# Side-chain replacements in a minibinder against an Amycolatopsis DUF3558 protein

The target was a DUF3558 domain-containing protein from Amycolatopsis.

Target sequence: MRISRPVQLTGAALGTLCVLTACDGSTATSPPSTPSSTSAGDGPKVPAPLPTKALLSDPCSILTTAEAAQVGLNSPGKNDSTSTLPGCMWKSSATEVNQVGLTALPQNTGGISDIYTKKSGAAYFEPVNVNGYPGIYTDIQDARTQGSCTLWVGVTDQLAVSVIPNIQSGPNKTDPCGIAKKFATAMITHLKS

Starting minibinder: SEETKEKVKKTLKEFGFPEDLQKLLMRVIDNLGELPDDFYEKAQEGIMEQLKIASKKAEKVKNDPEKREKISELKLFLYQFLAAVTALAPNN

Co-folded model of the target and the binder:
Amino acid sequence: MRISRPVQLTGAALGTLCVLTACDGSTATSPPSTPSSTSAGDGPKVPAPLPTKALLSDPCSILTTAEAAQVGLNSPGKNDSTSTLPGCMWKSSATEVNQVGLTALPQNTGGISDIYTKKSGAAYFEPVNVNGYPGIYTDIQDARTQGSCTLWVGVTDQLAVSVIPNIQSGPNKTDPCGIAKKFATAMITHLKS
Amino acid sequence: SEETKEKVKKTLKEFGFPEDLQKLLMRVIDNLGELPDDFYEKAQEGIMEQLKIASKKAEKVKNDPEKREKISELKLFLYQFLAAVTALAPNN
């Protein structure tokens, strides 16, 4: 997409009339902050990096038995890592057809900012604060009334993780994003401790 | 690890995906982040099609808890992988 400069605003609207002086008058040059030469997206930074060793090497350890129980999950989780995607799945204590998956994505070295670059192709894109950390509900398809919600959470400026419920039974089938946020909150609390 | 790769191959086979999709997904899994751009789109399309198929199968086996659980695990794998592939797909 080619982005034209907005100085071509020719409107006589009130907002247009202040364009000449609004932000930049003779100081059209604020001191340039030289952006990083490797720009993926302009998403938020994390407030402080969380430890990542467990997420990458032992993702099922990021909730203790007590922590999993507090969010309605059985322990232990099942390690479902692939060769390139660390991951874990927990089953609901209420029914085995309800599950929550966690996946880390170290290949996105811009962390949550890389997820922001997918906004234009997303079926939904809803930023959310997760215990002080940047999150985004977003997916290329919208399965939120069918029991699934994808929540990305930035845990460092270079690492995002996905939290994905799959709810096939019960009242949360049409509101899985609430489940995703509960899990992610517990995860962030664990990683802070 | 080779053990992890064999486990994933077995899982894809047990899910009953078409052979061509199994090969595509293994190639994507093994090379995530380093694939030609059109491979990500093919994977997204294949995964989304399999999610539709799995949802139809789940409706047909509502009264079989073991089959429902296996289909749920398949769907979670597909949702997780779709999210990862989407996060790495090139912008259009």
């Amino acid at each position: 997409m080619r982005i034209s400069r907005p100085v071509q605003l020719t409107g006589a609207a009130l907002g247009t009339l202040c364009v000449l002086t609004a932000c930049d008058g003779s100081t059209a040059t604020s001191p340039p902050s030289t952006p990083s030469s490797t720009s993926a997206g302009d998403g938020p930074k994390v407030p402080a990096p969380l430890p990542t060793k467990a997420l990458l090497s032992d993702p099922c350890s990021i909730l203790t038995t007590a922590e999993a129980a507090q969010v309605g999950l059985n322990s232990p989780g099942k390690n479902d890592s692939t060769s390139t995607l660390p991951g874990c799945m927990w089953k609901s204590s209420a029914t085995e057809v309800n599950q929550v998956g966690l996946t880390a994505l170290p290949q996105n070295t811009g962390g949550i900012s890389d997820i922001y670059t997918k906004k234009s192709g997303a079926a939904y894109f809803e930023p959310v604060n997760v215990n002080g950390y940047p999150g985004i509900y977003t997916d290329i398809q919208d399965a939120r009334t069918q029991g699934s919600c994808t929540l990305w959470v930035g845990v460092t400026d270079q690492l995002a993780v996905s939290v994905i419920p799959n709810i096939q039974s019960g009242p949360n089938k049409t509101d899985p994003c609430g489940i995703a946020k509960k899990f992610a909150t517990a995860m962030i609390t664990h990683l802070k401790s | 690890s080779e053990e992890t790769k064999e486990k994933v191959k077995k899982t894809l086979k047990e899910f009953g995906f078409p052979e061509d999709l199994q090969k595509l997904l293994m190639r994507v899994i093994d090379n995530l982040g380093e694939l030609p751009d059109d491979f990500y789109e093919k994977a997204q399309e294949g995964i989304m099609e399999q999610l539709k198929i799995a949802s139809k199968k789940a409706e047909k086996v509502k009264n079989d808890p073991e089959k429902r659980e296996k289909i749920s695990e398949l769907k979670l794998f597909l949702y997780q992988f779709l999210a990862a592939v989407t996060a790495l797909a090139p912008n259009n």

All complexes described here were modeled, and the binding outcomes drawn from them are predictions rather than measurements.

## 1. K13E

The first mutant reversed the charge of K13, a binder residue in helix 1 with no consistent target contact. Predicted binding was essentially unchanged from the starting design, which remained the baseline. Although the pose shifted, E13 also stayed clear of the target, probably leaving its charge little to act on.

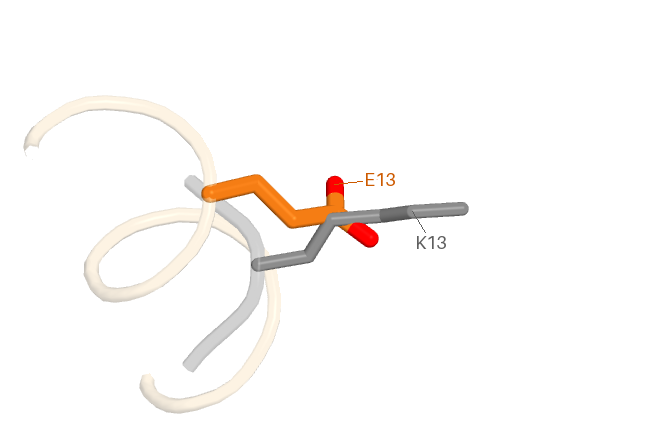
K13E, with the old side chain in gray overlaid on the new pose and the new one in orange; target residues, blue in other close-ups, are too distant to appear. Dashes in these pictures mark polar contacts in a single prediction; the text goes by what most predictions agree on, which may be fewer bonds.

## 2. L51E and A87R

Binder L51, in helix 3, grazed target Q141. A87, in helix 4, rested against target W152 and hydrogen-bonded to N108 through its backbone. The predicted effect of replacing both was neutral. E51 stayed peripheral, while R87 reached target L105, I115, W152 and the backbone of D114. Lost contacts at binder I29 and L88 may have offset these gains.

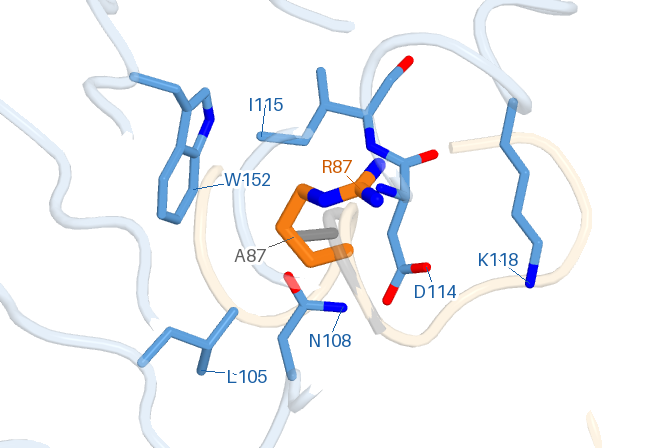
A87R with target L105, N108, D114, I115, K118 and W152.

## 3. N91H

In the binder's C-terminal loop, N91 lay against target T117 and hydrogen-bonded to K118. Histidine left predicted affinity about the same. H91 only brushed K118, suggesting that the original neutral contacts contributed little.

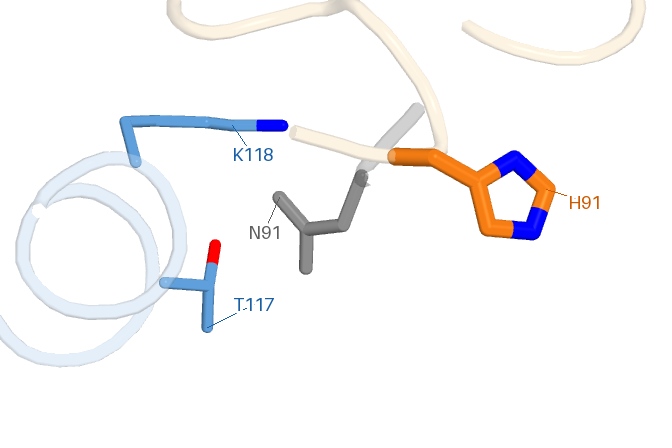
N91H beside target T117 and K118.

## 4. E69L

Binder E69, in helix 4, formed a salt bridge with target K91 but also sat against the like-charged E96. Replacing it with leucine was computed to be neutral. L69 still touched E96, and losing an attraction and a repulsion together may have evened out.

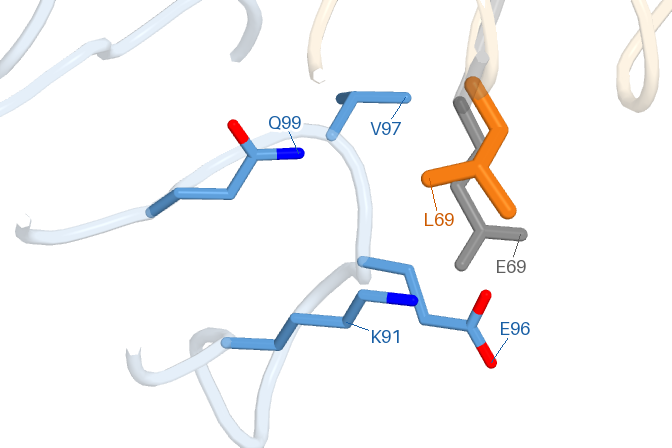
E69L with target K91, E96, V97 and Q99.

## 5. D30E and M48K

Binder D30, in helix 2, lay at the fringe of target S83 and T84, while M48, in helix 3, leaned on target Q141. Predicted binding held steady in this double mutant. E30 remained marginal, and K48 touched target I140 as well as Q141, plausibly because lysine's long hydrocarbon stem can stand in for methionine. Elsewhere, binder K7 and T86 gained contacts while N91 lost its own.

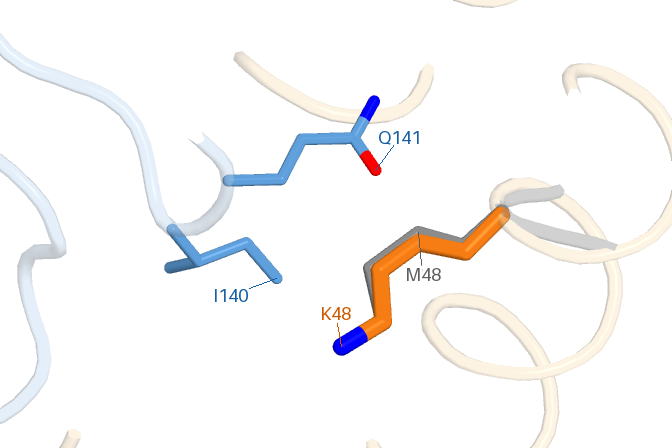
M48K next to target I140 and Q141.

## 6. Q80H and A87L

Both replacements fell in binder helix 4, where Q80 hydrogen-bonded to target T103 and A87 contacted N108 and W152. The mutant was neither a better nor a poorer predicted binder.

H80 spread across the target's strands, hydrogen-bonding to T103, S162 and the G101 backbone, and L87 settled among residues including L105, I115 and W152. Earlier in the helix, however, binder S72, K75 and L76 lost contacts with target N166 and Q168. One stretch of the helix may have gained at another's expense.

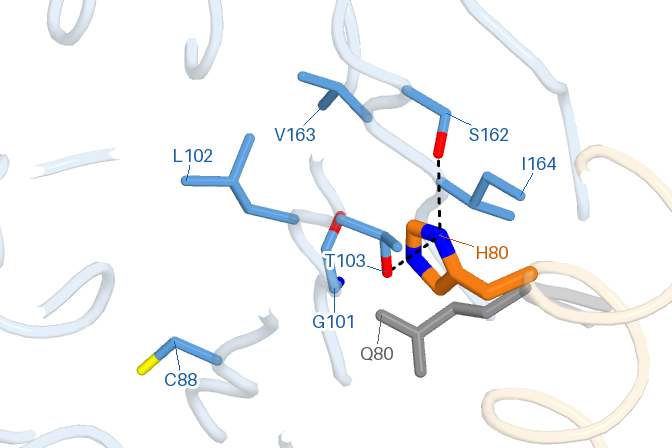
Q80H among target residues including G101, T103, S162 and I164.

## 7. L88M

Binder L88, at the end of helix 4, nestled against target L105, Q107 and N108. With methionine there, predicted affinity hardly moved. M88 kept only L105, so that hydrophobic contact may have been the useful one.

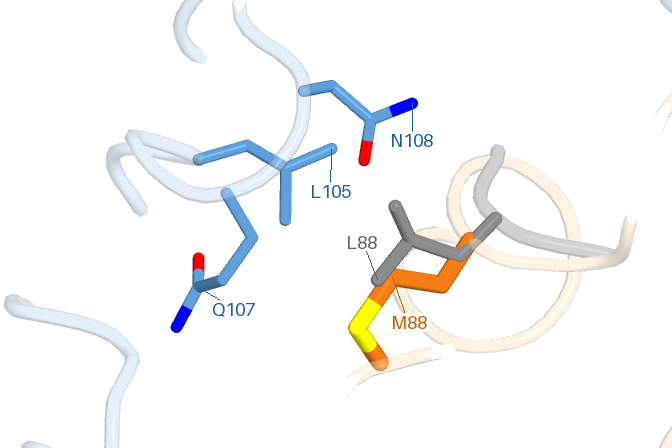
L88M with target L105, Q107 and N108.

## 8. R68K and A84T

In binder helix 4, R68 lay against target V97 and A84 against target L85. The two replacements together had no appreciable predicted effect. K68 scarcely reached V97, and T84 retained L85. Binder I29, L32 and L88 each lost a contact, perhaps to make room for the branched threonine.

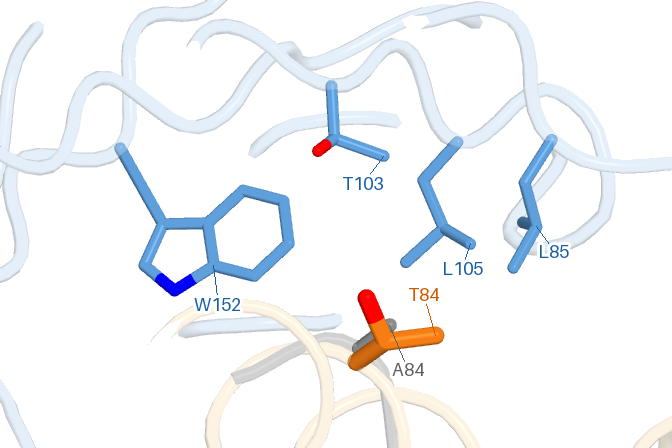
A84T with target L85, T103, L105 and W152.

## 9. A84L

Binder A84, the small neighbor of target L85, was next replaced alone. Predicted binding was unchanged. L84 touched L85, and the same contacts at binder I29, L32 and L88 disappeared as with threonine. Extra bulk here seemed to displace neighbors without finding new partners.

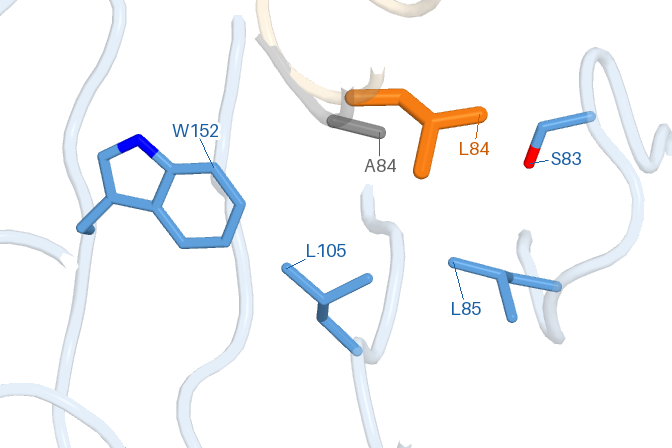
A84L with target S83, L85, L105 and W152.

## 10. N91D

This mutant put aspartate in place of binder N91, the partner of target T117 and K118. Predicted affinity was higher, and N91D was carried into the new baseline.

D91 stayed against T117, added a hydrogen bond to it and formed a salt bridge with K118. Aspartate has nearly the shape of asparagine but carries a negative charge. Since histidine had brought no benefit, pairing that charge with the lysine was the likely source of the gain.

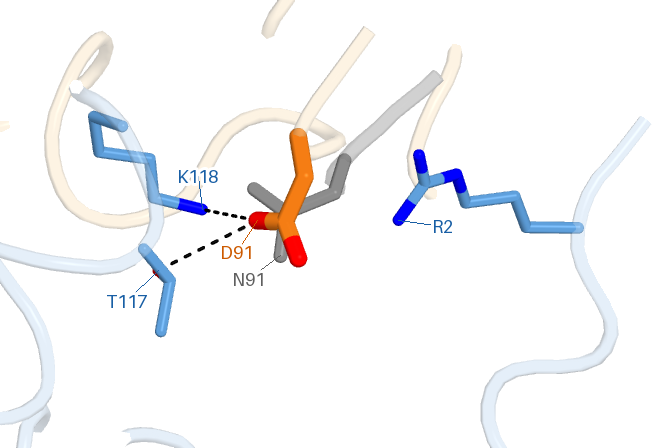
N91D with target R2, T117 and K118.

## 11. L32M

Binder L32 sat in a loop against target T84, L85 and Q107. Methionine was computed to be unfavorable relative to the N91D baseline. M32 lost L85, and nearby binder I29 lost its contacts with target T82 and L85 and its backbone hydrogen bond to T84. Branched leucine probably seated this region against the target loop better than flexible methionine did.

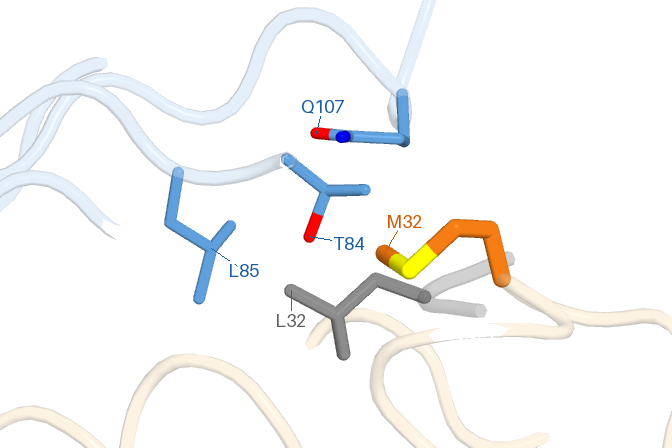
L32M with target T84, L85 and Q107.

## 12. E69D and L76Y

Binder E69 paired with target K91, while L76, midway along helix 4, covered M89, G101, I164 and N166 on the target's strands. Shortening the first and enlarging the second reduced predicted binding.

D69 lost the salt bridge. Y76 hydrogen-bonded to target D80 and reached Q99 but left I164, and binder I29 and D30 lost hydrogen bonds to the target. Because E69L had given up the same salt bridge harmlessly, the bulky, more polar tyrosine was the likelier cause, although neither replacement was tested alone.

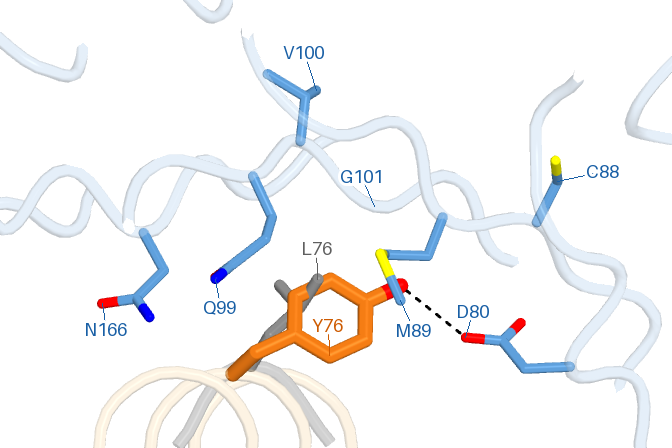
L76Y among target residues including D80, M89, Q99, G101 and N166.

## 13. Y79F

In the baseline, Y79 of binder helix 4 touched target A143, S148 and N166. Removing its hydroxyl made no real difference to predicted affinity. F79 kept A143 and S148, suggesting that the hydroxyl was dispensable.

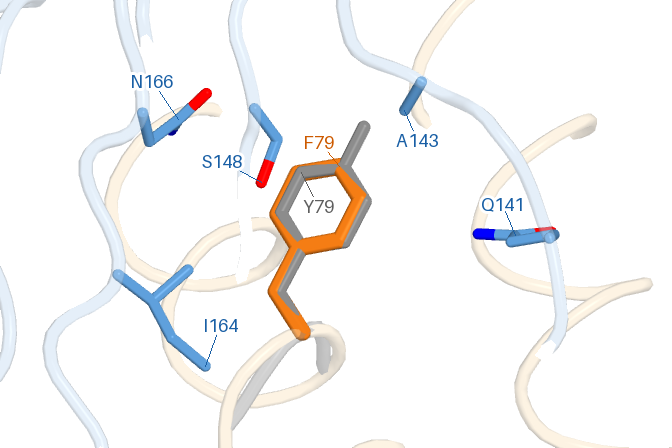
Y79F with target Q141, A143, S148, I164 and N166.

## 14. Y79R

Arginine then replaced the same tyrosine beside target A143, S148 and N166. The predicted effect was again neutral. R79 contacted only S148, but a new hydrogen bond to it may have compensated for the missing ring.

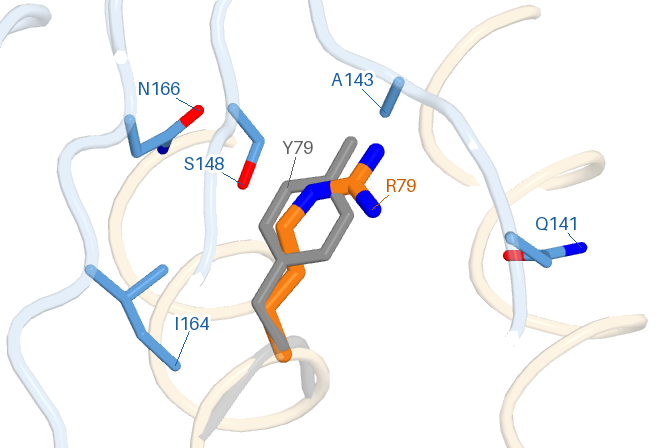
Y79R with target Q141, A143, S148, I164 and N166.

## 15. R68W and F81Q

In binder helix 4, R68 rested on target V97, whereas F81 had no persistent target contact in the N91D baseline. The double mutant was a better predicted binder, and both replacements were kept.

W68 spanned target V97 and Q168, while Q81 only skimmed T82 and L85. Binder T4 also gained contacts with target D80 and S81, although I29, D30 and L32 each lost one. The broad tryptophan ring offered a plausible explanation, but removing phenylalanine could also have let the helices settle differently, and the two effects were not separated.

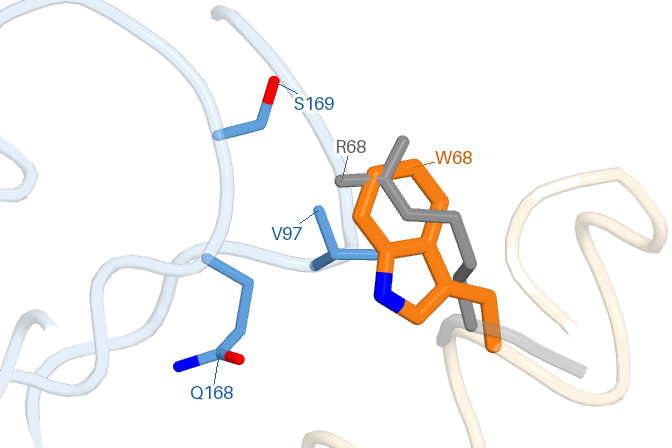
R68W with target V97, Q168 and S169.

## The final design and what the target favors

The best design carried R68W, F81Q and N91D. It was a far better predicted binder than the starting design, and its interface was modeled with confidence.

Final sequence: SEETKEKVKKTLKEFGFPEDLQKLLMRVIDNLGELPDDFYEKAQEGIMEQLKIASKKAEKVKNDPEKWEKISELKLFLYQQLAAVTALAPDN

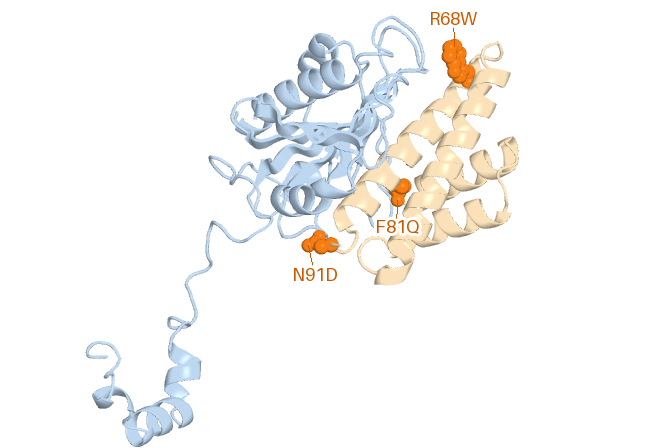
The final complex, with the target pale blue, the binder pale orange and the R68W, F81Q and N91D side chains as orange spheres.

Binder helix 4 carried most of the modeled interface. The predictions favored keeping leucine at 76 over target M89 and I164. Alanines at 83, 84 and 87 sufficed against target W152 and L85, and larger residues at 84 and 87 brought no net gain. Outside this helix, leucine at 32 was preferred to methionine, apparently helping I29 hold the target loop from T82 to L85.

The predicted gains came with an acidic residue at 91, facing target T117 and K118, and with tryptophan at 68, beside target V97 and Q168, in combination with glutamine at 81. Binder positions 79 and 88 tolerated the alternatives tried. The predictions argued against pairing aspartate at 69 with tyrosine at 76, and gave no reward for added contacts at 80 and 87 that came with losses elsewhere.